Designing a minibinder against a Phytophthora polyprotein

How does a small protein grip a surface that changes its chemistry every few residues? Our target is a polyprotein from Phytophthora, possibly just one domain of it, and the site combines exposed loop backbone, a greasy methionine, aromatic rings and scattered positive charges. A binder has to displace water from this surface and compensate the polar groups it covers.

The target sequence is: MGIFRFNDGQDKELLRELITKKPFAAAYGETMQSWGSVAAALSQAIGVEVYTKQVRDRLAVLMKNLAAGERRSAIGSGIEESLDANDVQSHYDEINGLVSKYAALESMHLQHKRTQAIKRSAKQRTSMSVPPGP

Our starting minibinder, 76 residues long, is: SKEILKKIKKLAEEYGDEGWDIYDDVALSVYEEDTKNSNEAFKVSSFTEKQLEKFEKLVKKKLKKLKKEKEKEESQ

Every complex here is a model, and every binding outcome is predicted from such models rather than measured. Each round makes substitutions in the best binder so far, which we call the current lead.

Round one changes Tyr23 to His, Asp24 to Tyr and Phe42 to Ser. On the binder's second helix, Tyr23 rests on target Gly29, while Asp24 hydrogen-bonds to the target backbone from Gly29 to Thr31 and to the Thr31 side chain. Phe42, in the following loop, covers target Gly36. Predicted binding deteriorates sharply, and no reliable pose emerges. Tyrosine probably cannot replace a compact carboxylate against that backbone, though the other changes may contribute.

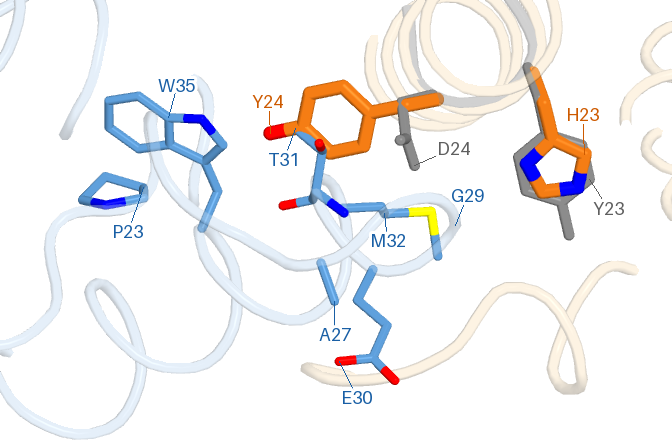
Binder Asp24 to Tyr and Tyr23 to His near target Gly29, Glu30 and Thr31, with old side chains gray, new ones orange and target residues blue. In every panel, a dashed line is a polar contact in that particular model; the text goes by what most predictions agree on, which may be fewer bonds.

Round two changes Leu28 to Phe and Lys43 to Leu. The helical Leu28 nestles against target Met32, Trp35 and Arg56, and the loop's Lys43 lies on target Gln33. We would expect greatly diminished binding from this variant, which has no dependable placement. Perhaps the space around Leu28 calls for a particular shape as well as a greasy surface.

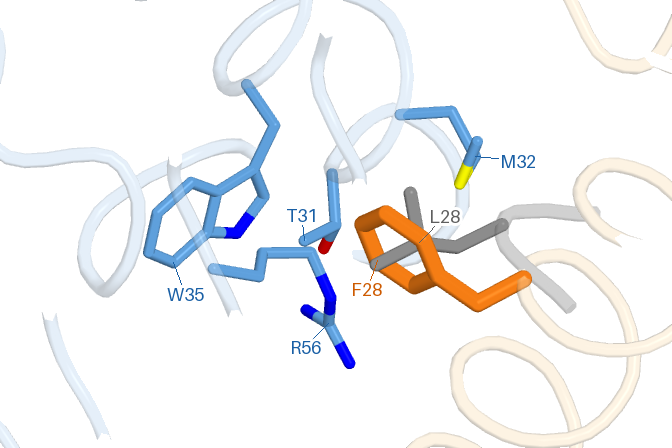
Binder Leu28 to Phe beside target Met32, Trp35 and Arg56.

Round three changes Asp21 to Glu and Phe42 to His. Asp21, on the second helix, forms a salt bridge with target Lys113, and Phe42 touches target Gly36. The variant likely ranks above the current lead, so both substitutions go forward. Glu21 keeps the bridge, while His42 touches target Gln33 as well as Gly36. A longer acid or a more polar ring may fit better, but we cannot separate them.

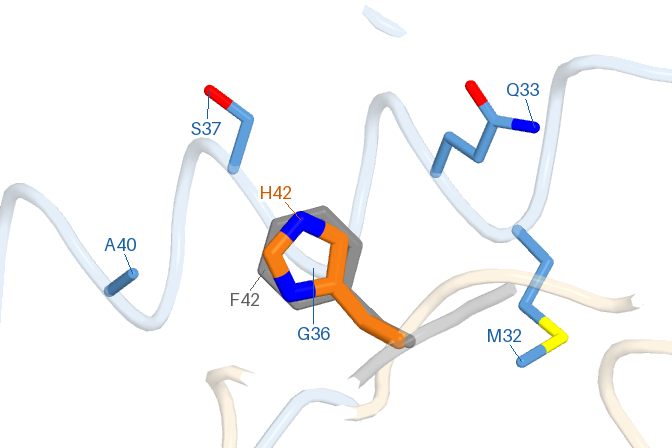
Binder Phe42 to His beside target Gln33 and Gly36.

Round four changes Trp20 to Val, Asn39 to Tyr and Lys43 to Tyr. The helical Trp20 covers target Tyr28 and Gly29. In the loop, Asn39 hydrogen-bonds to target Ser43 and the Val50 backbone, and Lys43 meets target Gln33. With these substitutions, binding is likely to be far poorer. No clear pose results, plausibly because a broad ring and a small polar partner disappear together.

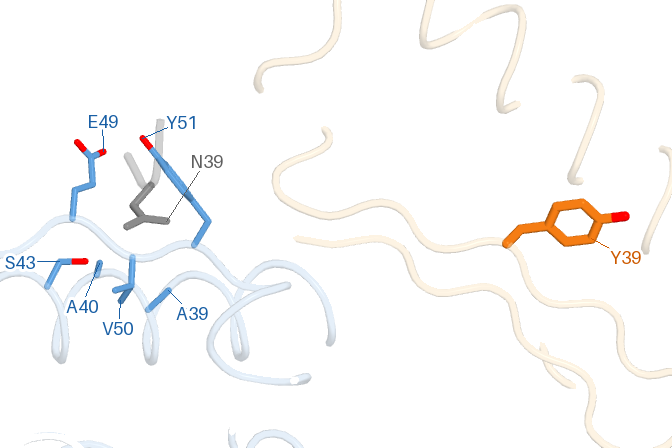
Binder Asn39 to Tyr near target Ser43, Val50 and Tyr51.

Round five changes Tyr23 to Phe, Leu28 to Glu and Tyr31 to Met. Along the helix, Tyr23 touches target Gly29, Leu28 meets target Met32 and Trp35, and Tyr31 meets target Met32 and Thr52. Computed affinity decreases steeply, and the placement becomes uncertain. One suspect is the cost of putting a charge against methionine and tryptophan.

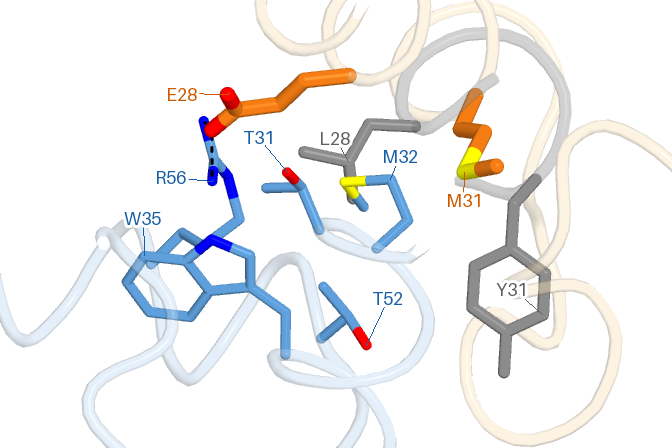
Binder Leu28 to Glu and Tyr31 to Met near target Met32, Trp35 and Thr52.

Round six changes Tyr31 to Asn and Glu32 to Asp. Tyr31 leans on target Met32 and Thr52, while Glu32 hydrogen-bonds to target Thr52 and the Lys53 backbone and pairs with target Arg56. Predicted binding improves, and this becomes the current lead. Asn31 still touches target Met32, and Asp32 rests on target Lys53 and keeps the salt bridge. Yet those hydrogen bonds vanish and binder Asn39 leaves target Tyr51, so the contacts do not explain the gain.

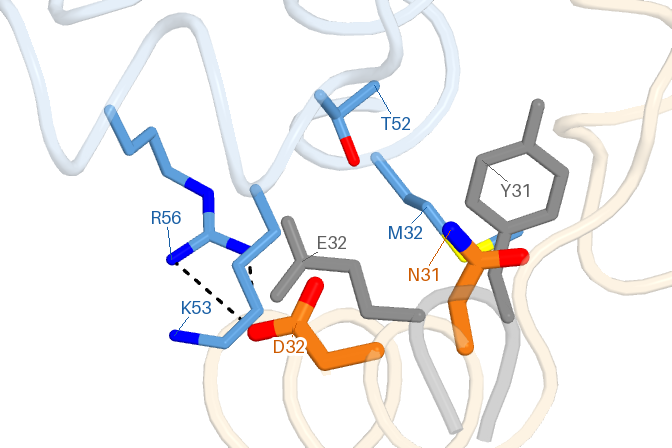
Binder Tyr31 to Asn and Glu32 to Asp near target Met32, Thr52, Lys53 and Arg56.

Round seven changes Asp17 to Thr and Tyr23 to Arg. Asp17, on the second helix, hydrogen-bonds to target Tyr28 and pairs with target Arg120, and Tyr23 sits on target Gly29. Expected binding is much diminished, with no trustworthy pose. Removing an acid while adding a base may suit this site's positive charges poorly.

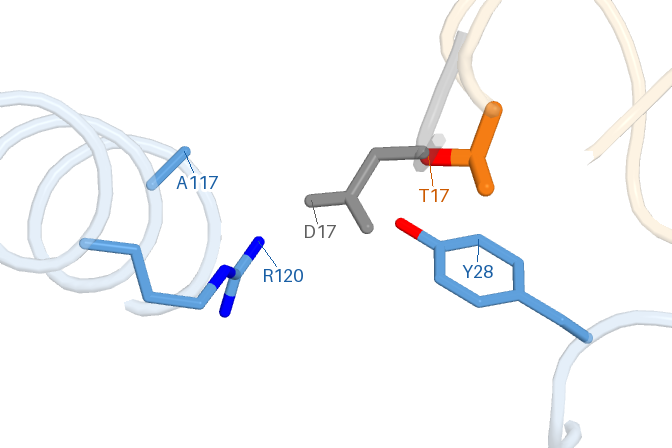
Binder Asp17 to Thr near target Tyr28 and Arg120.

Round eight changes Asp24 to Tyr and Leu28 to Arg. Asp24 holds the target backbone, and Leu28 contacts target Thr31, Met32, Trp35 and Arg56. This binder likely ranks far below the current lead. It finds no settled position, perhaps because it gives up the carboxylate's hydrogen bonds and brings a positive charge toward the target's arginine.

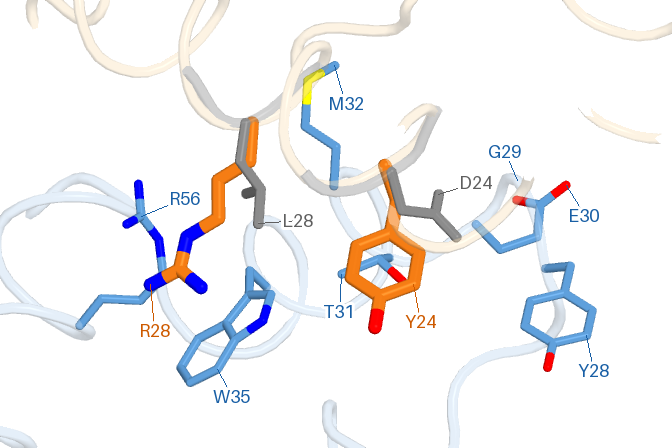
Binder Asp24 to Tyr and Leu28 to Arg near target Gly29, Thr31, Trp35 and Arg56.

Round nine changes Asp24 to Lys, at that same stretch of backbone, and Ala27 to Phe, where a methyl group touches target Met32. Binding is likely to be much poorer, and the modelled arrangement is unreliable. Lysine cannot accept hydrogen bonds from backbone amides, and phenylalanine may crowd the methionine.

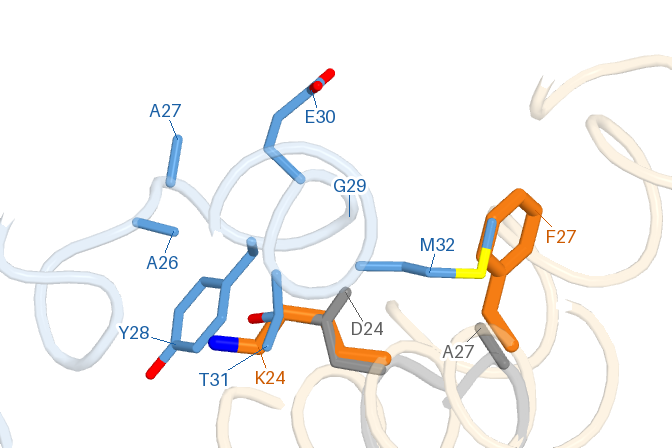
Binder Asp24 to Lys and Ala27 to Phe near target Gly29 through Met32.

Round ten changes Asn37 to Pro and Ser38 to Lys, loop positions that only graze target Glu49 and Tyr51. Predicted affinity holds about level, and we keep the current lead. Pro37 settles against target Tyr51, while Lys38 makes no lasting contact, so the interface seems to gain little overall.

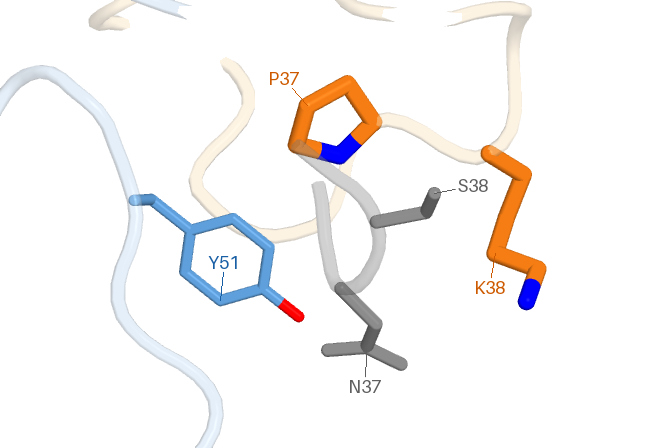
Binder Asn37 to Pro and Ser38 to Lys near target Tyr51.

Round eleven changes Asp17 to Ile and Asn31 to Ile. Asp17 engages target Tyr28 and Arg120, and Asn31 touches target Met32. Modelled binding deteriorates greatly. Both isoleucines preserve the packing, but the hydrogen bond and salt bridge of Asp17 are gone, which suggests that packing alone is insufficient there.

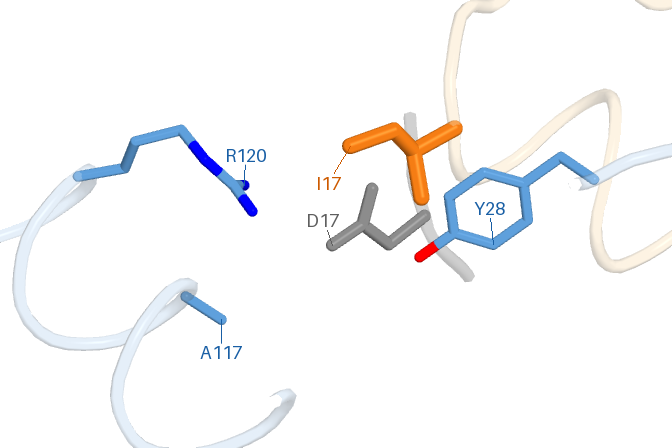
Binder Asp17 to Ile near target Tyr28 and Arg120.

Round twelve changes Asp24 to Ser, Asn31 to Met and Asn39 to Tyr. The old residues contact the target's backbone around Gly29, its Met32 and its Ala40, respectively. The model would expect far weaker binding and offers no convincing pose. Serine is probably too short, and lacks the charge, to stand in for aspartate, though it is not tested alone.

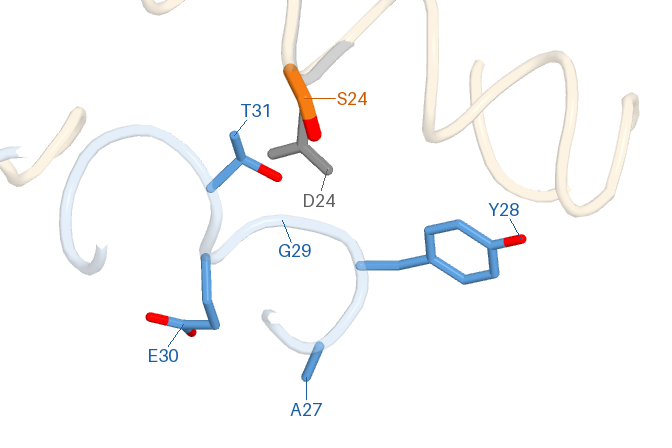
Binder Asp24 to Ser near target Gly29, Glu30 and Thr31.

Round thirteen changes Lys10 to Glu, Asp32 to Glu and Lys70 to Leu. The lysines, on the first and third helices, have no persistent target partner, while Asp32 meets target Lys53 and Arg56. The variant likely ranks alongside the current lead, which stays. Glu32 keeps the salt bridge and regains hydrogen bonds to target Thr52 and Lys53, so apparently either acid serves.

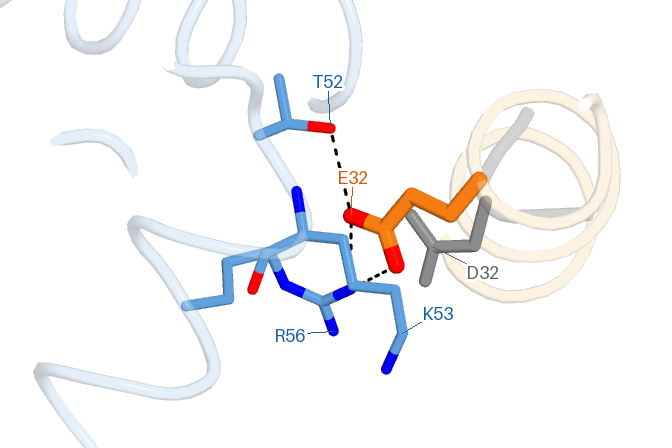
Binder Asp32 to Glu near target Thr52, Lys53 and Arg56.

Round fourteen changes Lys10 to Ala, Leu28 to Ala and Lys43 to His. Lys10 lacks a regular contact, Leu28 sits by target Met32 and Trp35, and Lys43 touches target Gln33. Binding is likely to be far poorer, with no well-defined complex. Alanine may leave the leucine's space underfilled.

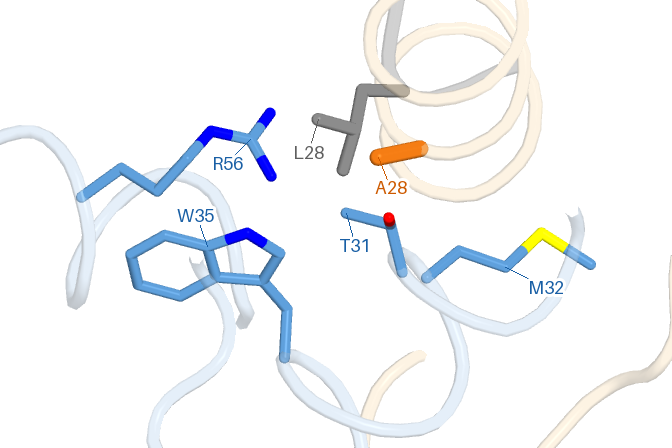
Binder Leu28 to Ala beside target Met32, Trp35 and Arg56.

Round fifteen changes Thr35 to Pro, Ser38 to Pro and Lys54 to Arg. In the loop, Thr35 rests on target Tyr51 and Ser38 brushes target Glu49 and Tyr51. Lys54, on the third helix, makes no sustained contact. Predicted affinity increases greatly, and all three go forward. Pro35 stays on target Tyr51, Pro38 lies against target Glu49, Val50 and Tyr51, and binder His42 now reaches target Met32. Arg54 remains unengaged. The prolines plausibly stiffen the loop into a complementary shape, although no substitution is isolated.

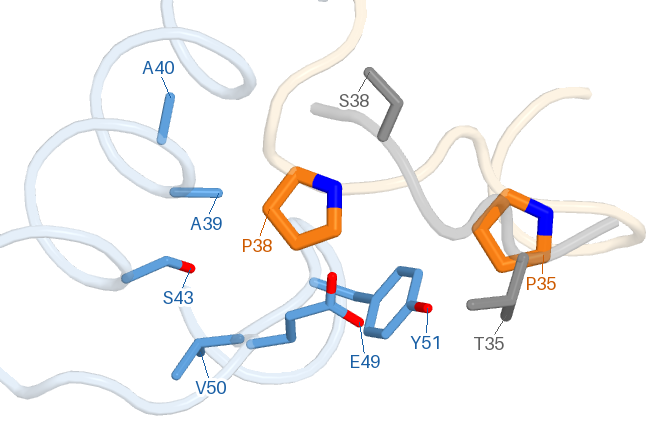
Binder Thr35 to Pro and Ser38 to Pro near target Glu49, Val50 and Tyr51.

Round sixteen changes Asp17 to Asn, Leu28 to Gly and Lys43 to Thr. Their target partners include Tyr28 and Arg120 for the acid, Met32 and Trp35 for the leucine, and Gln33 for the lysine. Computed binding deteriorates severely. Asn17 loses the hydrogen bond and salt bridge, Gly28 offers only a backbone hydrogen bond to target Arg56, and Thr43 keeps its contact. The binder's loop also loosens around target Glu49 to Tyr51. These losses probably add up.

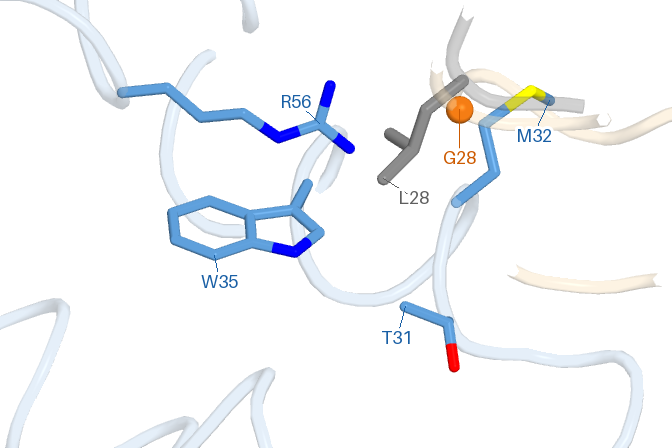
Binder Leu28 to Gly beside target Met32, Trp35 and Arg56.

Round seventeen changes Asn31 to Tyr, Asp32 to Glu and His42 to Lys. Asn31 touches target Met32, Asp32 pairs with target Arg56, and His42 covers target Met32 and Gly36 while bonding backbone to backbone with target Gln33. Expected binding is greatly diminished. Tyr31 and Glu32 keep those partners, but Lys42 hardly reaches the target, and binder Trp20 and Tyr23 slip off target Gly29. Since Glu32 is tolerated in round thirteen, suspicion falls on the other two substitutions.

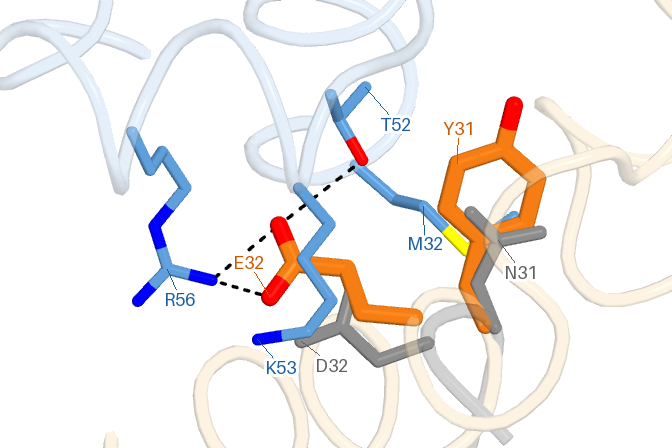
Binder Asn31 to Tyr and Asp32 to Glu near target Met32, Thr52 and Arg56.

Round eighteen changes Asp24 to Tyr and Asp32 to Trp, replacing the acids that face the target backbone and target Arg56. The binder likely ranks far below the current lead and cannot be placed with confidence. Presumably neither bulky ring can do a carboxylate's work.

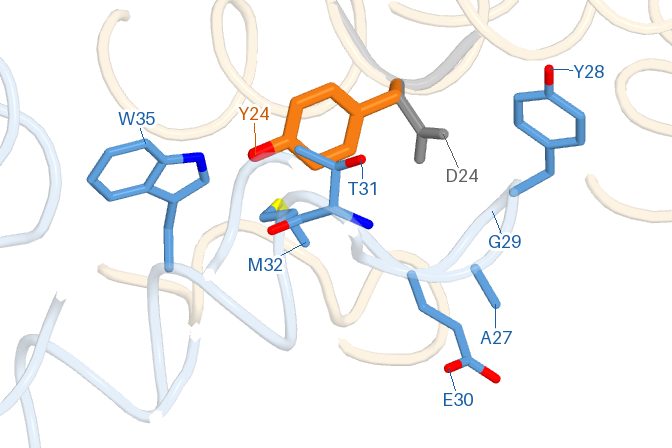
Binder Asp24 to Tyr near target Gly29, Glu30 and Thr31.

Round nineteen changes Pro38 to Ile and Phe47 to Val. These loop residues contact target Glu49 to Tyr51 and target Met32, respectively. Binding is likely to be much poorer. Ile38 now touches target Met32, Val47 loses steady contact, and binder Glu21 parts from target Lys113, all suggesting a rearranged interface.

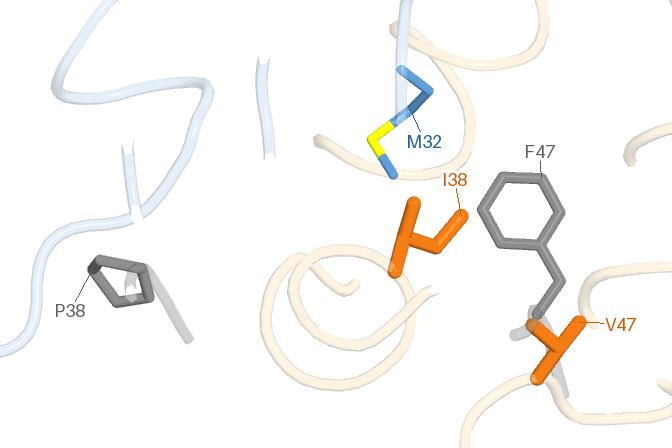
Binder Pro38 to Ile and Phe47 to Val near target Met32.

The best design overall comes from round fifteen and carries Glu21, Asn31, Asp32, Pro35, Pro38, His42 and Arg54. It is predicted to bind far better than the start, with a confidently modelled interface.

Its sequence is: SKEILKKIKKLAEEYGDEGWEIYDDVALSVNDEDPKNPNEAHKVSSFTEKQLERFEKLVKKKLKKLKKEKEKEESQ

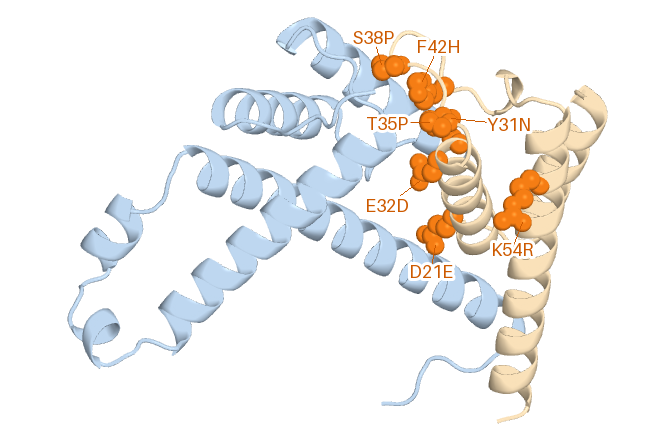
The whole final complex, with the target pale blue, the binder pale orange and side chains that differ from the start as orange spheres.

So what does this target want? Along the binder's second helix, the predictions favor a row of acids: Asp17 for target Tyr28 and Arg120, Glu21 for target Lys113, Asp24 for the exposed backbone, and either acid at position 32 for target Arg56. Among these, they favor keeping Trp20 and Tyr23 over target Gly29, a leucine at 28 against target Met32 and Trp35, and compact residues at 27 and 31. In the binder's loop, they favor prolines at 35 and 38 against target Tyr51, with His42 and Phe47 closing around target Met32.

The predictions argue against replacing Asp17 or Asp24, making position 28 larger, smaller or charged, and giving up the loop's packing rings. Because the substitutions always come in groups, each single-position lesson remains an inference, best supported at positions 17, 24 and 28.